Client: Which surface of the target, a DUF488 domain-containing protein, does this 66-residue minibinder cover?

Target sequence: MTFQIKRIYDDVSADDGCRVLVDRLWPRGVSTERARLDAWLKDVAPSPALRAWWNHDPARLDEFTARYRAELEGDTDTLRAVDELRQLAAHNPPTTTLLYGAKDPHVNHARVLAEYLAAPPHP

Starting binder: NYYDDYYGGMYDYDSFEGEVPAFIMQNSQLMRRMARNGKLDNPESARFLIRLIRMRYERLLRLRQQ

Predicted structure:
């Protein structure tokens, strides 16, 4: 299984495979028809409180990463969403593309999520 | 950046009314993709799809009861 990230505003490609939106809010200016989503997994996104605290501040990225990983491992609704995401990927090989709206391709939660999913589960 | 403001907003789709369009969209698009790729001919993949739709529906019902 391969997880990659892509801005939802970039062109749809056949190479995207299974297309999953991982933002909590629906992206502005995007119709459902143009998005071509296979899933919208709002609960895999950072909690509203964590996102508000972080506010995409690059100086806080290390702490954000640690706190977001803790949510991915411990929050019940988030755990259920991560399991759904892994099941979607397993049933729709070879590629799952995590779509996000943030402008910065390096300072966003989708990158953290993709790296988390690429690591084997090791409780 | 204008789009970055949306990720800090208070927009929340955890209500029943906000979740119905998302439920319809997700199931419709996933079914079309799986059909297009021949996955629905595989009984295990078809059972996965049915189970996923049921799970999403049960989440929707929990929101209705709030």

Consultant: Its first helix lies along a target loop that includes Leu37, Asp38, Ala39 and Trp40. Its second faces the target helix bearing Glu84, Gln87, Leu88 and His91. Nothing here is measured: structures and effects on binding are all computed predictions.

Client: Take each variant against the best design so far, the parent. Binder Tyr2, in the opening loop, rests on target Arg28. Determine whether Tyr2Asp retains, exceeds or falls short of the parent's binding.

Consultant: Retains it, by prediction. Asp2 meets target Lys103 instead, while binder Tyr6 and Tyr7 pick up target Asp23 and Leu25, respectively. The loop seems able to settle elsewhere. The parent stays.

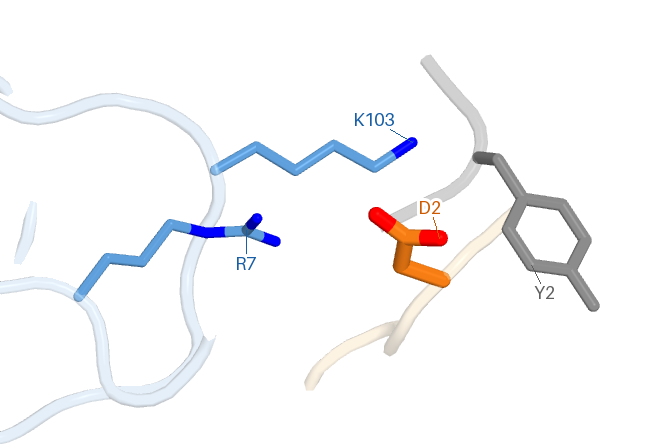
Tyr2Asp, with the old binder laid onto the new pose: old side chain gray, new one orange, target Arg7 and Lys103 blue. Dashes in these pictures mark polar contacts in a single prediction; a bond that most other predictions lack is treated as absent in the text.

Client: Phe48, on the binder's second helix, lies against target Gln87, Leu88 and His91. Does Phe48Thr favour binding or disfavour it?

Consultant: Disfavours it in the model, so Phe48 stays. The variant has no reliable pose, but a small polar threonine probably cannot cover the surface that the ring does.

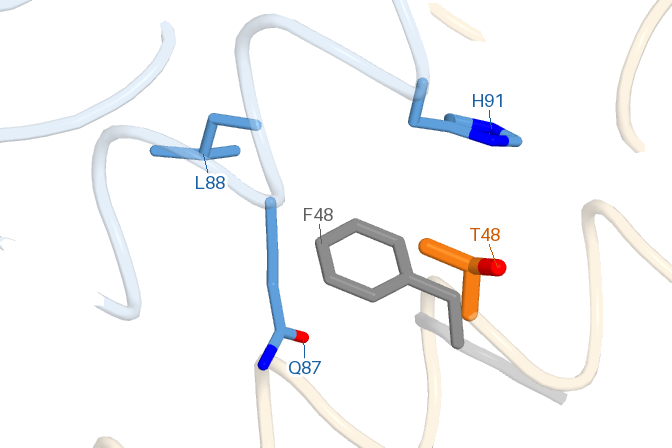
Phe48Thr beside target Gln87, Leu88 and His91.

Client: On the same helix, Arg56 forms a salt bridge with target Glu84. What is the expected outcome of Arg56His?

Consultant: Probably diminished binding, so it is dropped. Its placement is uncertain, though histidine, shorter and mostly neutral, is likely a poorer partner for an acidic patch.

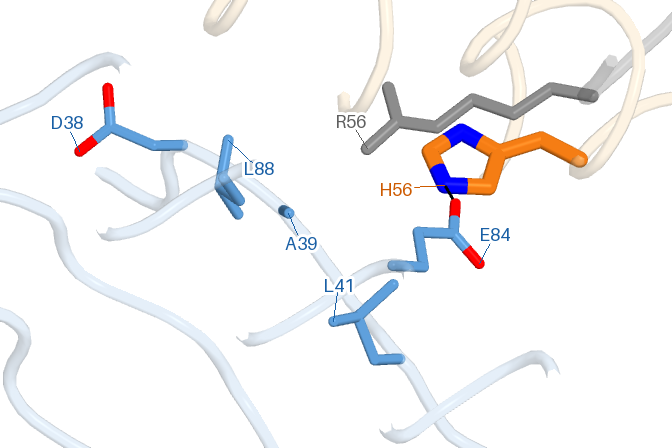
Arg56His among target Asp38, Ala39, Leu41, Glu84 and Leu88.

Client: Lys39, in the loop between the binder's helices, grazes target His91 and Pro93. Does Lys39Arg leave binding intact?

Consultant: Yes, and it is predicted to improve it. Arg39 settles against target Pro93, perhaps because its flat guanidinium group offers the ring more surface. The pose also shifts, so the gain may not be purely local. This becomes the parent.

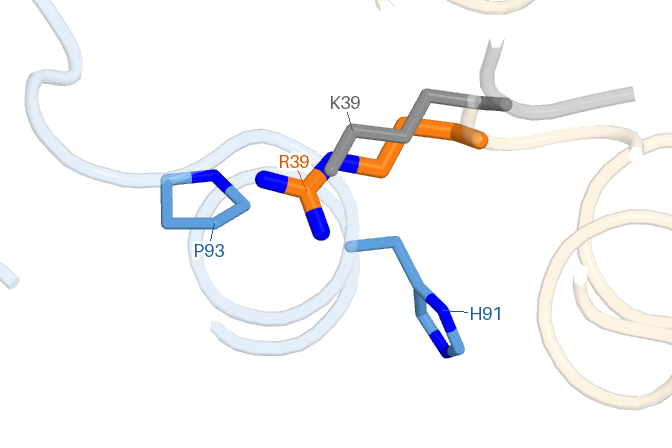
Lys39Arg near target His91 and Pro93.

Client: Binder Ser45, on the second helix, hydrogen-bonds to target His91. So if I introduce Ser45Asn, does binding go down?

Consultant: Yes, predicted binding drops. Asn45 only brushes the histidine, which suggests that the longer amide cannot reproduce the hydroxyl's bonding geometry. Ser45 is kept.

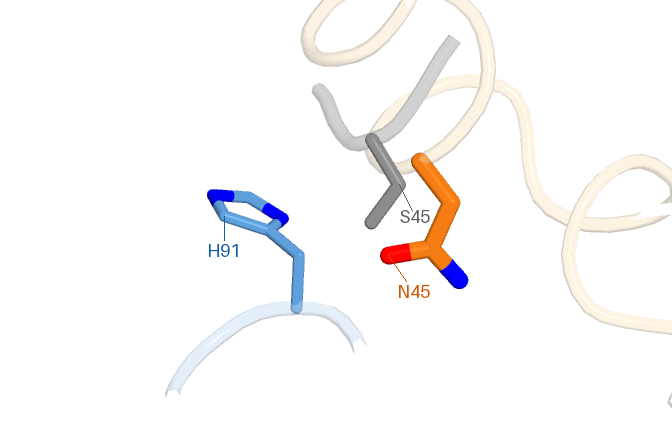
Ser45Asn next to target His91.

Client: Tyr7, in the binder's opening loop, has only glancing contact with target Tyr9 and Gly101. Tell me what Tyr7Ile does to affinity.

Consultant: Leaves it about unchanged, as modelled. The pose moves, Ile7 skims target Arg51, and binder Arg59 loses its salt bridge to target Asp43. Neither side chain at position 7 appears to contribute much, and the parent stands.

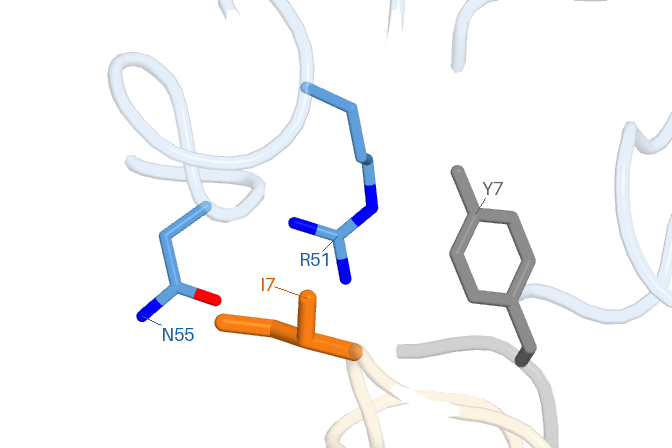
Tyr7Ile near target Arg51 and Asn55, with the old binder laid onto the new pose.

Client: Gln26, on the binder's first helix, sits against target Ala39 and Trp40 and hydrogen-bonds to the Trp40 backbone. Does Gln26Thr retain, exceed or fall short of the parent's binding?

Consultant: Falls far short in the prediction, and is set aside. No dependable pose emerges. Threonine is probably too short to reach that backbone, and its branching suits a helix less well.

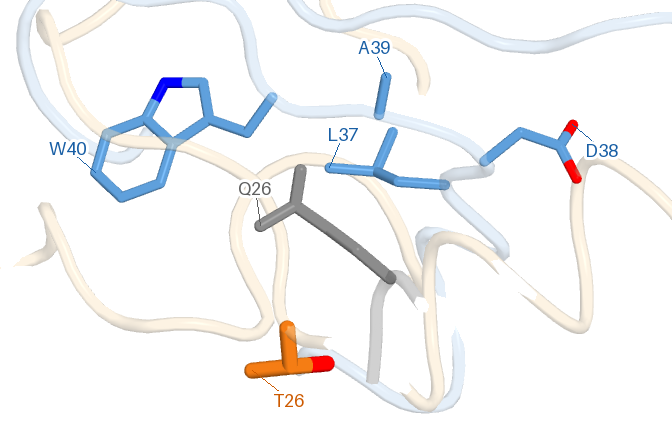
Gln26Thr laid onto the parent's pose, with target Leu37, Asp38, Ala39 and Trp40.

Client: One turn away, binder Ala22 touches target Trp40. Does Ala22Ile favour binding or disfavour it?

Consultant: Favours it, the model says. Ile22 reaches target Trp26 as well as Trp40, and its larger hydrophobic side chain plausibly fills space beside the rings. Binder Asp12 gains contact with target Leu25, while binder Met25 leaves Trp26 and the Arg59 bridge to target Asp43 goes. The parent is now Lys39Arg + Ala22Ile.

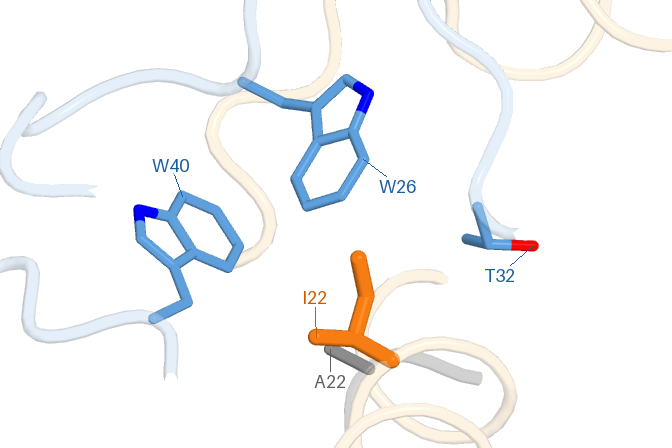
Ala22Ile with target Trp26, Thr32 and Trp40.

Client: In this parent, Gln26 contacts target Asp38, Ala39 and Trp40, keeping its backbone hydrogen bond. What is the expected outcome of Gln26Thr here?

Consultant: Probably much diminished binding, again without a trustworthy pose. The added packing from Ile22 apparently cannot make up for the glutamine, which stays.

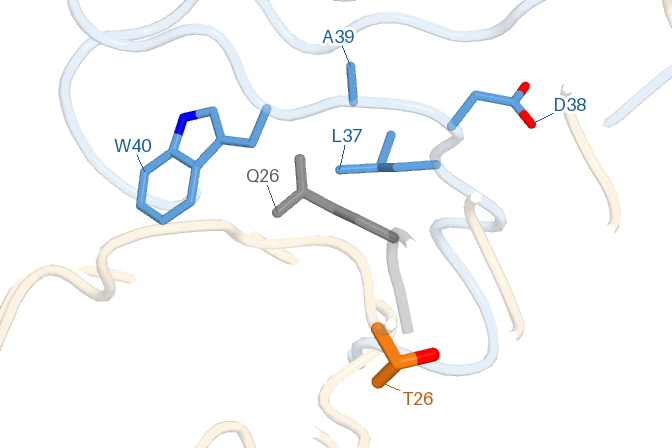
Gln26Thr superposed on the parent's pose, beside target Leu37 through Trp40.

Client: Leu30, on the binder's first helix, nestles against target Asp38 and Leu88. Does Leu30Phe leave binding intact?

Consultant: No, it severely impairs predicted binding. Phe30 keeps both partners and adds target Asn92. Binder Tyr11 gains target Trp26, while binder Arg39 comes off target Pro93. These contacts hardly explain so large a loss, though the ring may be too bulky for the site. Leu30 remains.

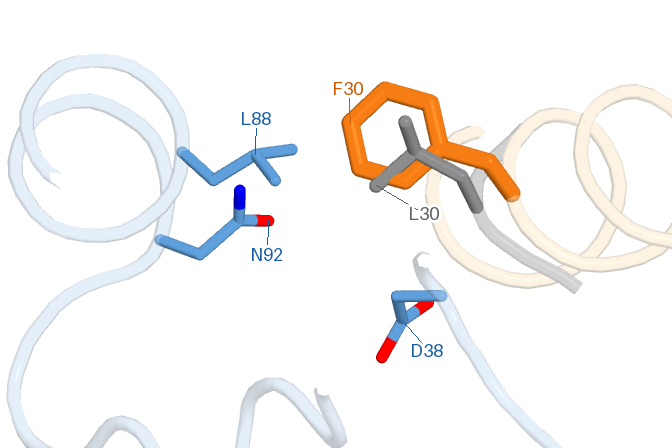
Leu30Phe among target Asp38, Leu88 and Asn92.

Client: Its neighbour Gln29 leans on target Arg36 and Leu37. If I introduce Gln29Asn, does binding go down?

Consultant: No, it is expected to hold steady. Asn29 gives up Arg36 but stays against Leu37 and hydrogen-bonds to its backbone, while binder Asp12 loses target Leu25. The exchange looks roughly even, and the parent is unchanged.

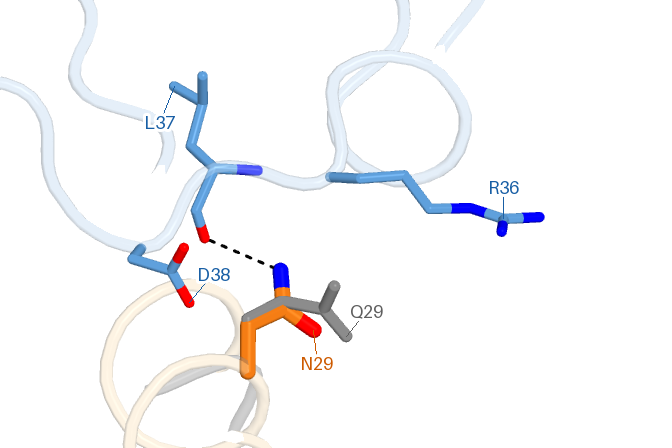
Gln29Asn alongside target Arg36, Leu37 and Asp38.

Client: Back at binder Leu30, against target Asp38 and Leu88, tell me what Leu30Lys does to affinity.

Consultant: Lowers it sharply in the model, with no credible pose, so leucine stays. Lysine might seem a match for Asp38, but burying its charge beside Leu88 is probably costly. Together with the phenylalanine result, this suggests that both size and hydrophobicity matter here.

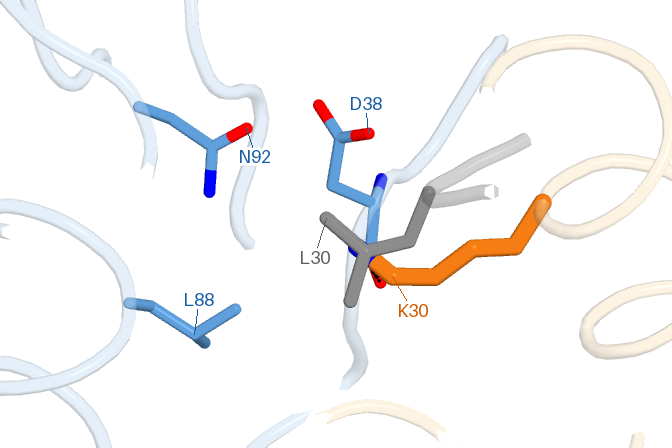
Leu30Lys with target Asp38, Leu88 and Asn92.

Client: Glu19, early in the binder's first helix, makes a salt bridge with target Lys42. Determine whether Glu19Gln retains, exceeds or falls short of the parent's binding.

Consultant: Exceeds it, by prediction, and joins the parent. Gln19 makes only faint contact with target Trp40 and Lys42. A backbone hydrogen bond appears between binder Leu30 and target Asp38, and binder Asp12 leaves target Leu25. The helix may seat better, but the contacts do not clearly explain why giving up a salt bridge helps.

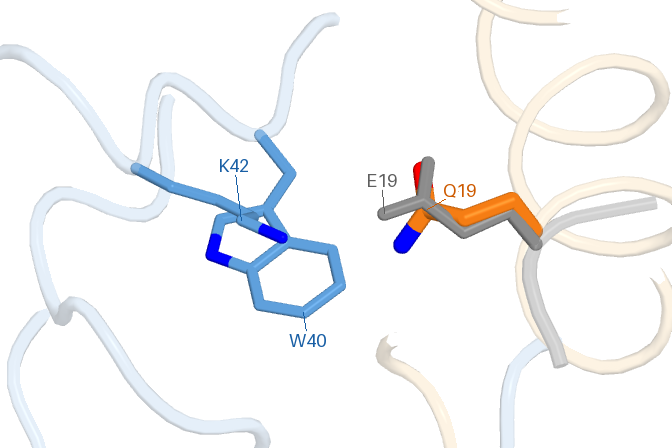
Glu19Gln near target Trp40 and Lys42.

Client: Met25, on the same binder helix, lies over target Thr32 and Leu37. Does Met25Arg favour binding or disfavour it?

Consultant: Neither, it seems from the prediction. Arg25 hydrogen-bonds to target Thr32 and forms a salt bridge with target Glu33, but leaves Leu37. Binder Gln29 gains target Asp38, and binder Arg56 pairs with target Glu84. Meanwhile, binder Gln26 loses its packing against target Trp40, and the Leu30 backbone bond disappears. Gains and losses probably cancel, and Met25 stays.

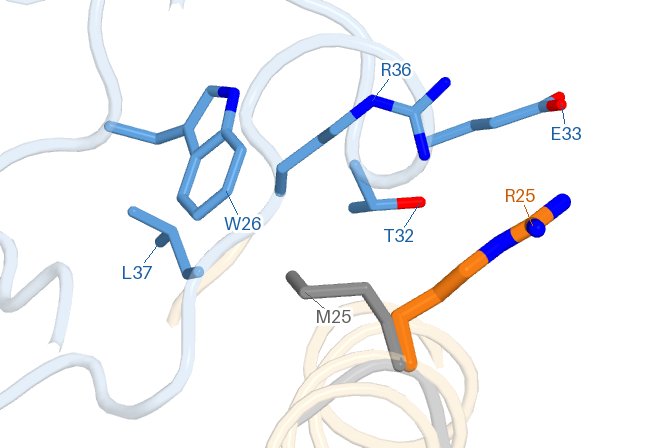
Met25Arg among target Trp26, Thr32, Glu33, Arg36 and Leu37.

Client: With Gln19 in place, binder Gln26 still spans target Asp38 to Trp40 and bonds to the Trp40 backbone. What should I expect of Gln26Thr now?

Consultant: Greatly diminished binding is the prediction, and the pose is unresolved. The same result in three different parents points to a need for glutamine's reach and amide, so it is kept.

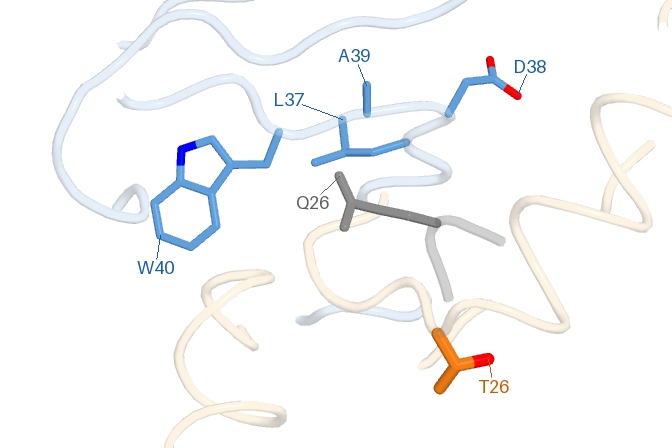
Gln26Thr overlaid on the parent's pose, with target Leu37, Asp38, Ala39 and Trp40.

Client: Binder Ile22 contacts target Trp26 and Trp40. Does Ile22Ala leave binding intact?

Consultant: No, it badly impairs modelled binding. Ala22 reaches only Trp40, the pose shifts, and binder Ser45 loses its packing against target His91. Binder Gln19 now rests on Trp40 and Arg56 bridges to target Glu84, apparently without compensating. Mutations in both directions thus support hydrophobic bulk here, and Ile22 stays.

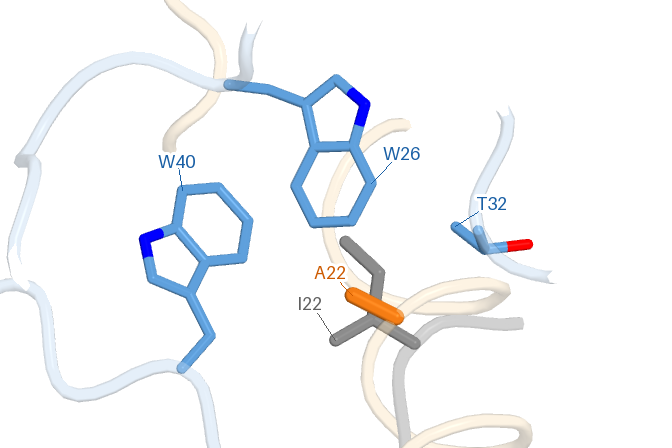
Ile22Ala beside target Trp26, Thr32 and Trp40.

Client: Which design ranks highest overall?

Consultant: Glu19Gln + Ala22Ile + Lys39Arg. It is predicted to bind far better than the start, with a confidently modelled interface.

Final binder: NYYDDYYGGMYDYDSFEGQVPIFIMQNSQLMRRMARNGRLDNPESARFLIRLIRMRYERLLRLRQQ

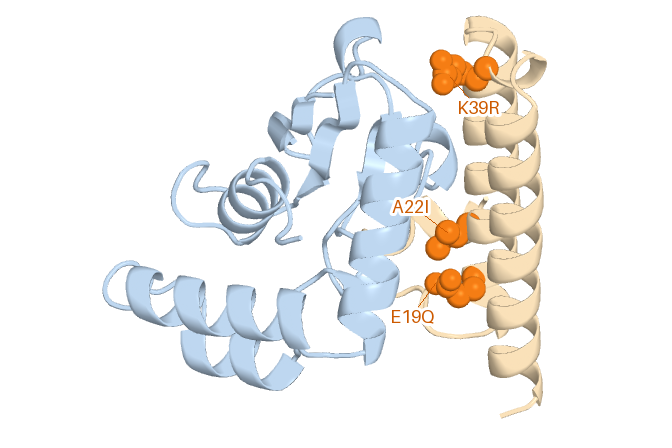
The whole final complex, target pale blue and binder pale orange, with Glu19Gln + Ala22Ile + Lys39Arg as orange spheres.

Client: So what does this target want from a binder?

Consultant: On the binder's first helix, the predictions favour a substantial hydrophobic side chain at 22 against target Trp26 and Trp40, glutamine at 26 to reach the Trp40 backbone, and leucine at 30 beside target Asp38 and Leu88. Neutral glutamine does better than glutamate at 19. Binder Arg33 also forms a salt bridge with target Asp38, though no variant tests it.

Around target His91 and Pro93, they favour arginine at binder position 39, a small hydroxyl at 45 and a broad hydrophobic ring at 48. Farther along, arginine is preferred to histidine at 56, although in the final model it bonds to the target's Asp38 backbone and binder Arg59 takes over target Glu84.

Binder positions 2, 7, 25 and 29 tolerate the mutations tried without benefiting, even when a new hydrogen bond or salt bridge appears. The predictions argue most strongly against shrinking Ile22, putting threonine at 26, or placing an aromatic ring or a positive charge at 30.